# A nanobody against an AraC-type DNA-binding domain

The most distinctive residue of this site was the one with no side chain: a glycine just past the end of a helix, between a valine and a leucine. It belonged to our target, an AraC-type DNA-binding domain-containing protein from Actinomycetes, and the binder facing it was a nanobody of 121 residues.

Target sequence: MFVDAFGKTPIAYLTMLRVQEMARLLRESDLSVAAVGRCVGWSSRSRATEAFIEHVGLSPSRYRSMRPVVADR

Starting nanobody: QVQLVESGGGLVQAGGSLRLSCTASGYDVSKYANAWYRQAPGKERELVAAIAIIGITIYADSVKGRFTISRDNTKNTVSLQMDSLKPEDTAVYYCNAYRAYAKTGSEEEFWGQGTQVTVSS

Co-folded model of the target and the binder:
Amino acid sequence: MFVDAFGKTPIAYLTMLRVQEMARLLRESDLSVAAVGRCVGWSSRSRATEAFIEHVGLSPSRYRSMRPVVADR
Amino acid sequence: QVQLVESGGGLVQAGGSLRLSCTASGYDVSKYANAWYRQAPGKERELVAAIAIIGITIYADSVKGRFTISRDNTKNTVSLQMDSLKPEDTAVYYCNAYRAYAKTGSEEEFWGQGTQVTVSS
Repeated sequence: MFVDAFGKTPIAYLTMLRVQEMARLLRESDLSVAAVGRCVGWSSRSRATEAFIEHVGLSPSRYRSMRPVVADR
Repeated sequence: QVQLVESGGGLVQAGGSLRLSCTASGYDVSKYANAWYRQAPGKERELVAAIAIIGITIYADSVKGRFTISRDNTKNTVSLQMDSLKPEDTAVYYCNAYRAYAKTGSEEEFWGQGTQVTVSS
């Protein structure tokens, strides 16, 4: 199996990029977790959620609740 | 036994800097989301900064650009560099580790005992 200069296989690296983009979309939009997953290339909400938890350590919903938002007022 | 020990707090003048450190034992910081929270007198505990397992960072708007969270996996420590400190940053600062598990739905969460940061005007 090929491992790049960052110590990751190409597939593991792609998964990390997808999770990073999920994190961005969760902060910047009100899209559902399923929709966010589809945007980054996962058709399964459960696969997207599992990948997110594995790489972030938090559920997508908990992550969204932690993001810094300007108080609405 | 899991322990999180904060250090680096103290008294500093406004505009100054402090670096908080949290040394973890009983778990591997690289396997958890790590965070700093703070609580000022009469206020609710609030998130200051977090770093996910893969290194994505989150900052409260009030500290963005002034504070930097970092993690050293070889020393099993999480740090918060606090620059351009303001009296409003005065609080007890707590380190936190958190991990959810997708397969079981279980969670682990650990807290330190806190370190006081006081910023004088």

Structures and binding changes alike came from computer predictions, and none was measured. Residues are numbered sequentially along each chain, not by an antibody scheme. Each design made one swap in the parent, the best design up to that point.

## 1. I53H

We began in CDR2, where the binder's I53 lay against the target's H55, V56 and that glycine, G57, and made a backbone hydrogen bond with V56. I53H was predicted to yield a far looser binder, and the starting design remained the parent.

The complex could no longer be modelled reliably. A rigid, polar ring presumably made a poor substitute for an aliphatic side chain on this largely nonpolar patch.

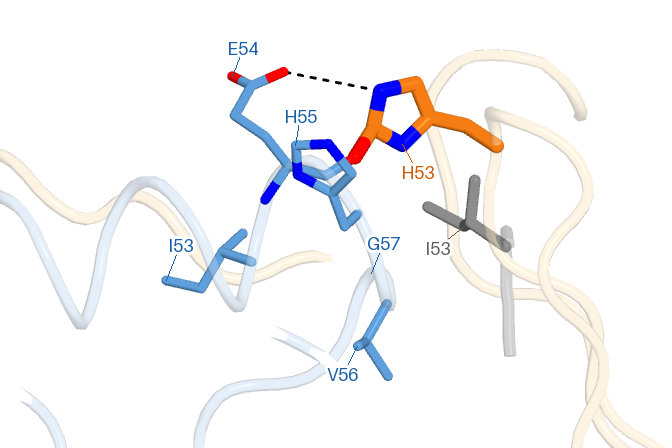
The binder's I53H near target residues I53 to G57, with the old side chain gray, the new one orange and the target's residues blue. These views use one predicted model apiece and draw its polar contacts as dashes; some don't hold up in repeat predictions, and the text doesn't count them.

## 2. I54W

Next door in CDR2, the binder's I54 touched the target's V19 and H55, with a backbone hydrogen bond to H55. Taken alone, the I54W variant was expected to bind far less tightly than the parent, and it was dropped.

No dependable arrangement of the two proteins emerged. Tryptophan is hydrophobic too, so the trouble probably lay in its bulk and shape.

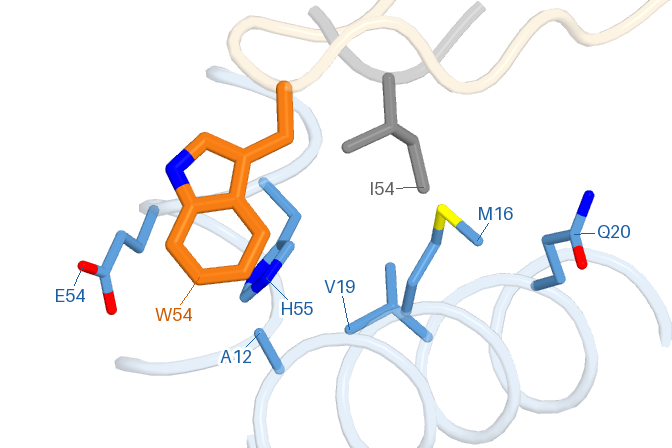
The binder's I54W with the target's A12, M16, V19, Q20, E54 and H55.

## 3. Y101F

In CDR3, the binder's Y101 only grazed the target's I53. Relative to the parent, Y101F left the predicted association about the same, and it was not kept.

Phenylalanine made the same glancing contact, so the hydroxyl seemed to contribute little. Elsewhere, the salt bridge from the binder's R99 to the target's E54 disappeared without evident cost.

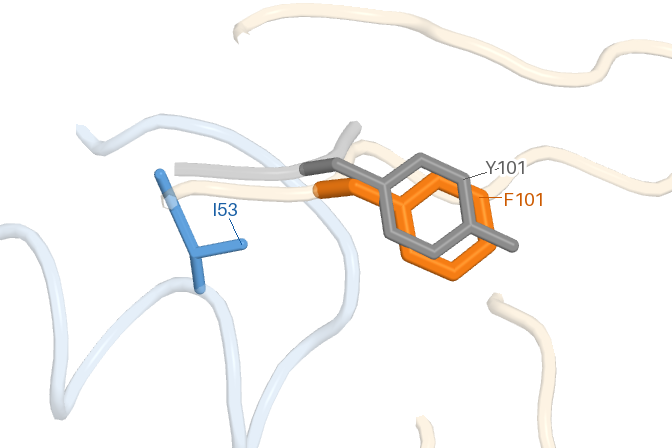
The binder's Y101F beside the target's I53.

## 4. A33V

The binder's A33, in CDR1, rested its methyl group on the target's L58. A33V yielded a tighter binder in the prediction and became the parent.

Valine reached both L58 and G57 of the target. Glycine leaves its backbone exposed, and the extra methyl groups probably filled the space above it. The gain came even though the binder's I54 lost its backbone hydrogen bond with the target's H55.

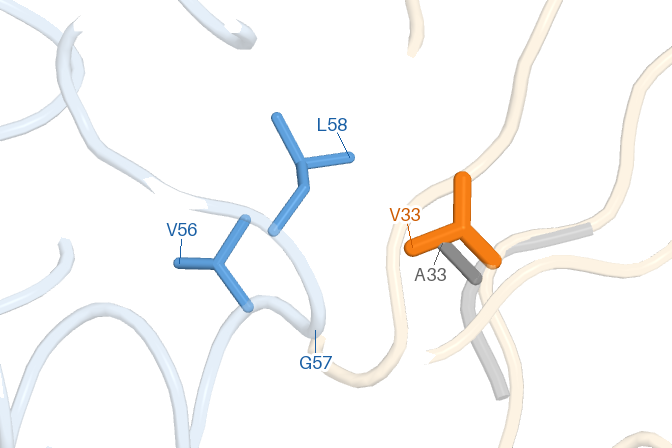
The binder's A33V with the target's V56, G57 and L58.

## 5. A102K

The binder's A102, in CDR3, sat against the target's E50 and I53, with a backbone hydrogen bond to E54. The A102K variant was computed to bind less tightly than the parent and was set aside.

Lysine touched the target's I53 and E54 and formed a salt bridge with E54, but the E50 contact and the backbone bond were gone. A flexible surface charge pair may have been poor payment for alanine's close fit.

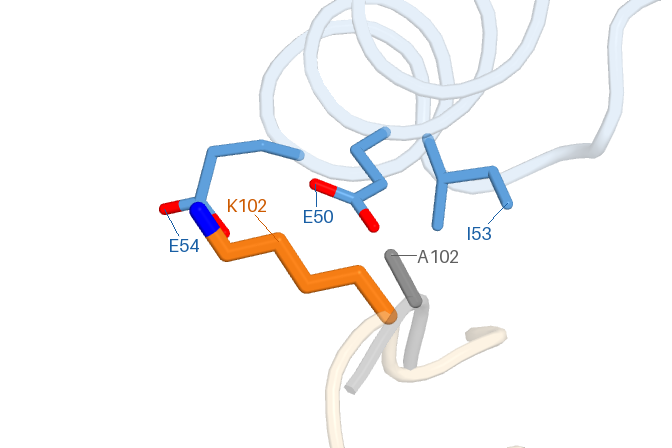
The binder's A102K with the target's E50, I53 and E54.

## 6. Y98L

Also in CDR3, the binder's Y98 leaned on the target's L58 and R62 and hydrogen-bonded to R62. Relative to the parent, Y98L weakened the modelled association, so tyrosine stayed.

Leucine kept only L58. Elsewhere, the binder's A100 met the target's L58, its E107 paired with the target's R62, and its I54 regained the backbone bond to the target's H55. These gains did not compensate, perhaps because the branched leucine sat awkwardly here.

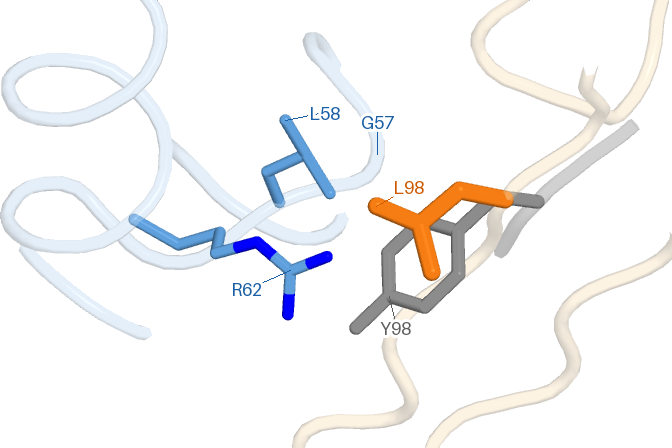
The binder's Y98L with the target's G57, L58 and R62.

## 7. R99G

The binder's R99, in CDR3, formed a salt bridge with the target's E54 and lay across G57. R99G was predicted to yield a far looser binder and was discarded.

Glycine scarcely reached the target's G57, and the binder's A100 lost its backbone hydrogen bond to that residue, although the binder's I54 recovered its bond to the target's H55. Added flexibility may have unsettled the stretch of CDR3 that paired with the target's backbone.

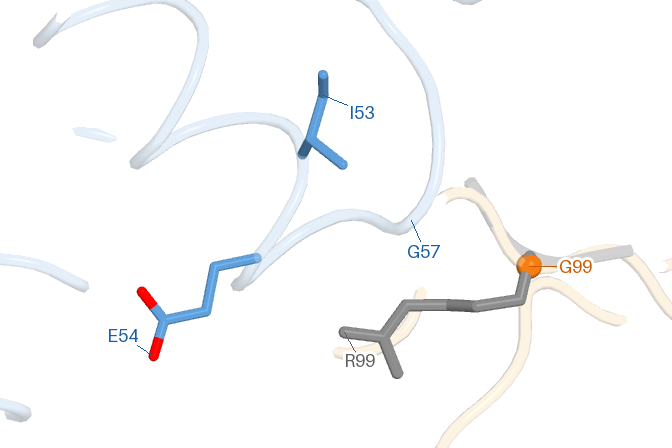
The binder's R99G with the target's I53, E54 and G57.

## 8. V33I

Back in CDR1, the binder's V33 covered the target's G57 and L58. Taken alone, the V33I variant was expected to bind far less tightly than the parent, and valine stayed.

The model found no convincing placement for the binder. Isoleucine is only one carbon larger than valine, which suggested that very little room remained.

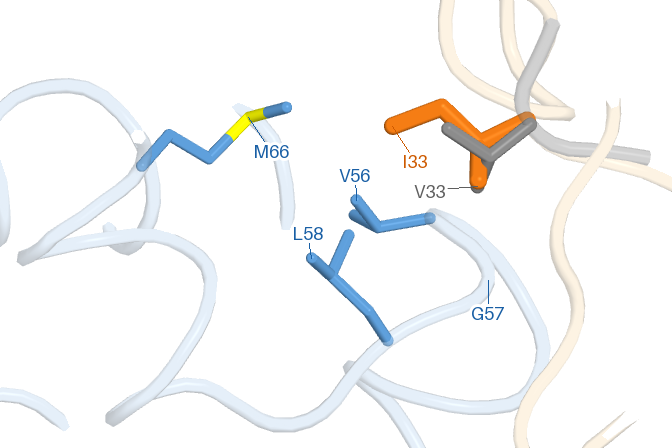
The binder's V33I with the target's V56, G57, L58 and M66.

## 9. R99D

This swap reversed the charge of the binder's R99, which paired with the target's E54 and touched G57. Relative to the parent, R99D greatly weakened the computed association and was not carried forward.

The binding arrangement became too uncertain to read. Repulsion between aspartate and the target's E54 was a plausible cause.

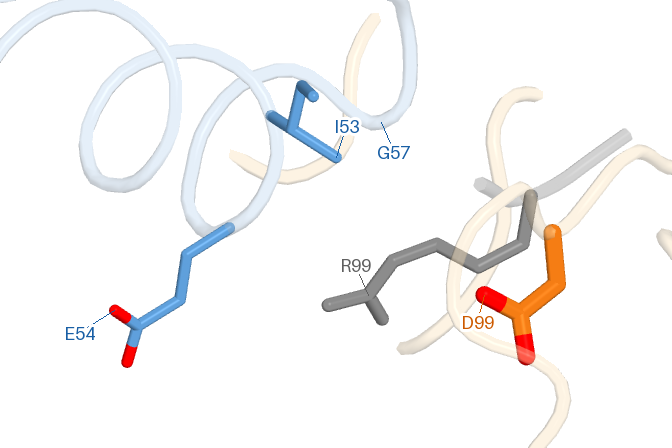
The binder's R99D with the target's I53, E54 and G57.

## 10. R99K

Here the binder's R99, with its bridge to the target's E54 and its contact with G57, gave way to another positive residue. R99K yielded a looser binder in the prediction, and the parent stood.

Lysine made no salt bridge and only brushed the target's G57, while the backbone bond between the binder's I54 and the target's H55 returned. Positive charge alone was apparently not enough to stand in for arginine.

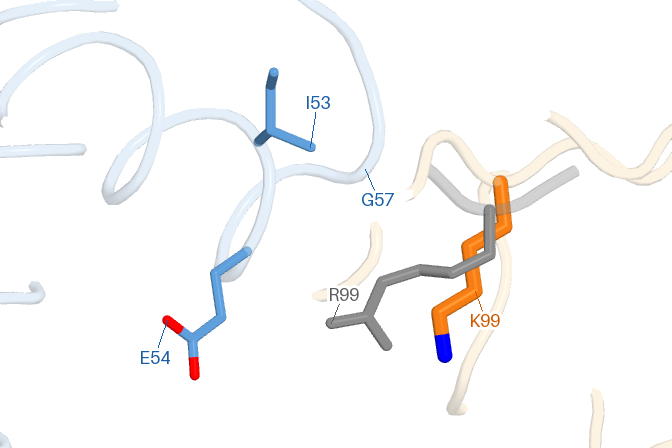
The binder's R99K with the target's I53, E54 and G57.

## 11. R99V

Valine was next to replace the binder's R99 opposite the target's E54 and G57. The R99V variant was predicted to bind about as tightly as the parent, which was retained.

Valine had no salt bridge and hardly met G57, so the bridge seemed dispensable. Its branched side chain may have favored an extended backbone and steadied CDR3, but the contacts did not explain why it outdid lysine.

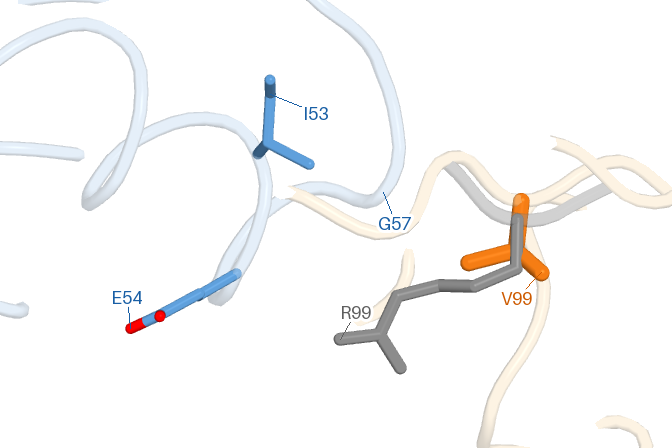
The binder's R99V with the target's I53, E54 and G57.

## 12. V33L

We returned to the binder's V33, seated on the target's G57 and L58. Relative to the parent, V33L weakened the predicted association and was dropped.

Leucine held L58 but lost G57. The binder's Y98 now touched the target's G57, and the binder's I54 regained its backbone bond to the target's H55. With both leucine and isoleucine falling short, this spot looked to be sized for valine.

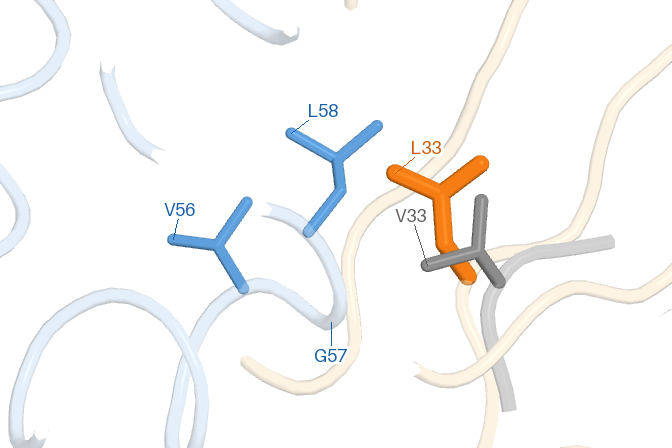
The binder's V33L with the target's V56, G57 and L58.

## 13. R99F

This design put an aromatic ring in place of the binder's R99, the partner of the target's E54 and G57. R99F was computed to yield a far looser binder, so arginine stayed.

No trustworthy complex resulted. Since valine was tolerated, losing the charge was unlikely to be the whole reason, and the broad, rigid ring may simply not have fitted.

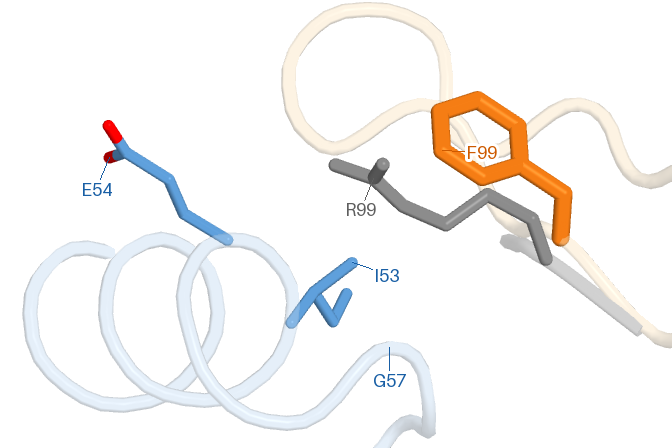
The binder's R99F with the target's I53, E54 and G57.

## 14. Y59F

The binder's Y59, in CDR2, had no lasting contact with the target. Taken alone, the Y59F variant was expected to bind about as tightly as the parent, and it was not adopted.

Phenylalanine stayed out of the interface too, so removing the hydroxyl presumably changed nothing that the target could feel.

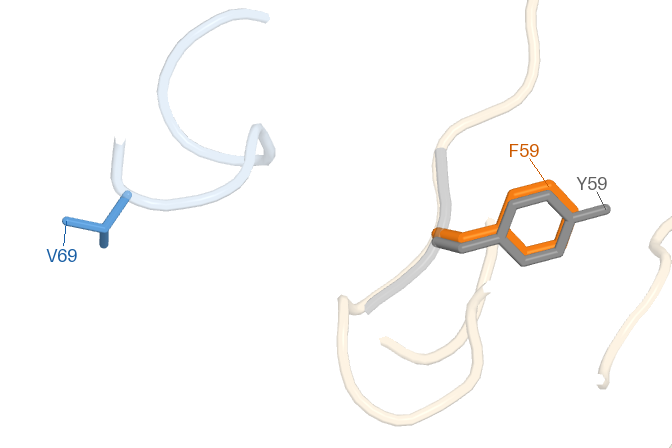
The binder's Y59F with the target's V69.

## 15. I53M

In this parent, the binder's I53 touched the target's V56 and G57 and made its backbone hydrogen bond with V56. Relative to the parent, I53M left the modelled association essentially unaltered, and isoleucine was kept.

Methionine preserved all of those interactions. Set beside histidine, it suggested that the position accepted nonpolar chains of different shapes more readily than a polar ring.

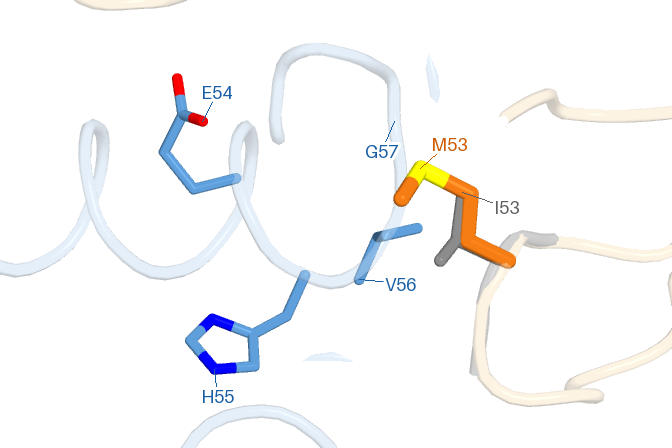
The binder's I53M with the target's E54, H55, V56 and G57.

## 16. A52V

The binder's A52, in CDR2, touched only the target's V56. A52V was predicted to yield a tighter binder and became the parent, with V33 carried along.

Valine kept V56 and also reached the target's Y63, probably filling a hydrophobic gap between them. The binder's V33 lost its contact with the target's L58, but the trade appeared favorable.

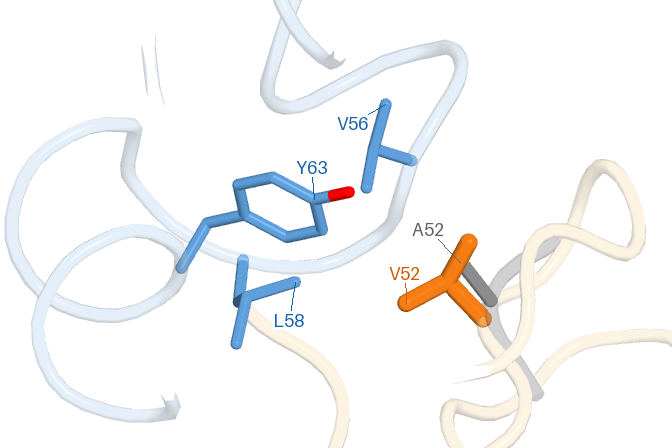
The binder's A52V with the target's V56, L58 and Y63.

## 17. Y98G

The binder's Y98 still lay against the target's L58 and R62, now without the hydrogen bond. The Y98G variant was computed to bind about as tightly as the parent, and tyrosine was retained.

Glycine made no persistent contact, and the binder's E109 lost its salt bridge with the target's R62, while the binder's V33 regained the target's L58. That recovery may have offset the losses. Leucine had been tried in a different parent, and the contacts did not explain why it fared worse than no side chain at all.

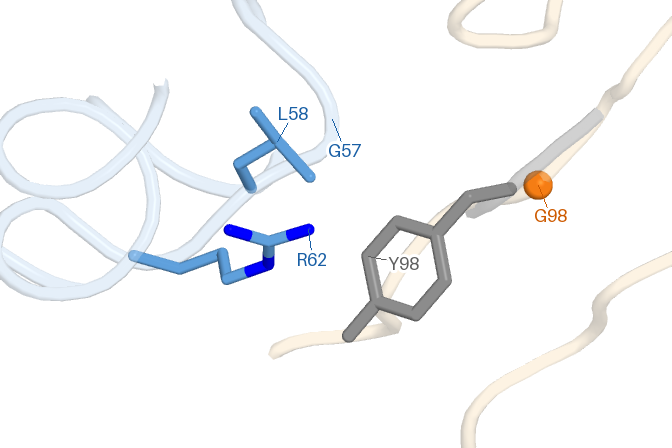
The binder's Y98G with the target's G57, L58 and R62.

## What this target wants

The best design overall carried A33V and A52V. It was predicted to bind far better than the starting nanobody, with moderate confidence in the modelled interface.

Final nanobody: QVQLVESGGGLVQAGGSLRLSCTASGYDVSKYVNAWYRQAPGKERELVAAIVIIGITIYADSVKGRFTISRDNTKNTVSLQMDSLKPEDTAVYYCNAYRAYAKTGSEEEFWGQGTQVTVSS

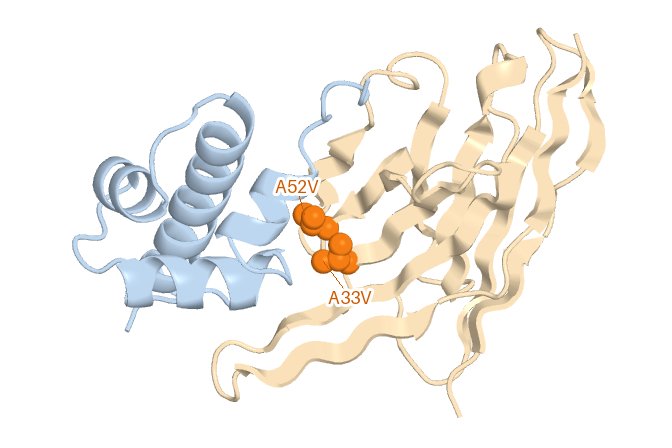
The whole final complex, with the target pale blue, the binder pale orange and the side chains that differ from the start as orange spheres.

The predictions favored a close, nonpolar fit around the target's V56, G57 and L58, framed by backbone hydrogen bonds from the binder's I53 to V56 and from its A100 to G57. Valine suited binder position 33, over the target's G57, and position 52, against the target's V56 and Y63. Binder position 53 took isoleucine or methionine, while 54 did better with isoleucine and 102 with alanine than with the larger residues tried. The binder's L47, I58 and D61 extended the interface across the target's R27, Y63, M66 and P68, but were never varied.

Charge pairs were a less reliable guide. Binder position 99 accepted arginine or valine, a new salt bridge from 102 came with weaker predicted binding, and the contacts with the target's R62 could be lost at little predicted cost when 98 was glycine.

In the binder, the predictions argued against leucine or isoleucine at 33, histidine at 53, tryptophan at 54, leucine at 98, lysine at 102, and glycine, aspartate, lysine or phenylalanine at 99. What they favored was just enough hydrophobic volume to close the gaps beside the target's exposed backbone.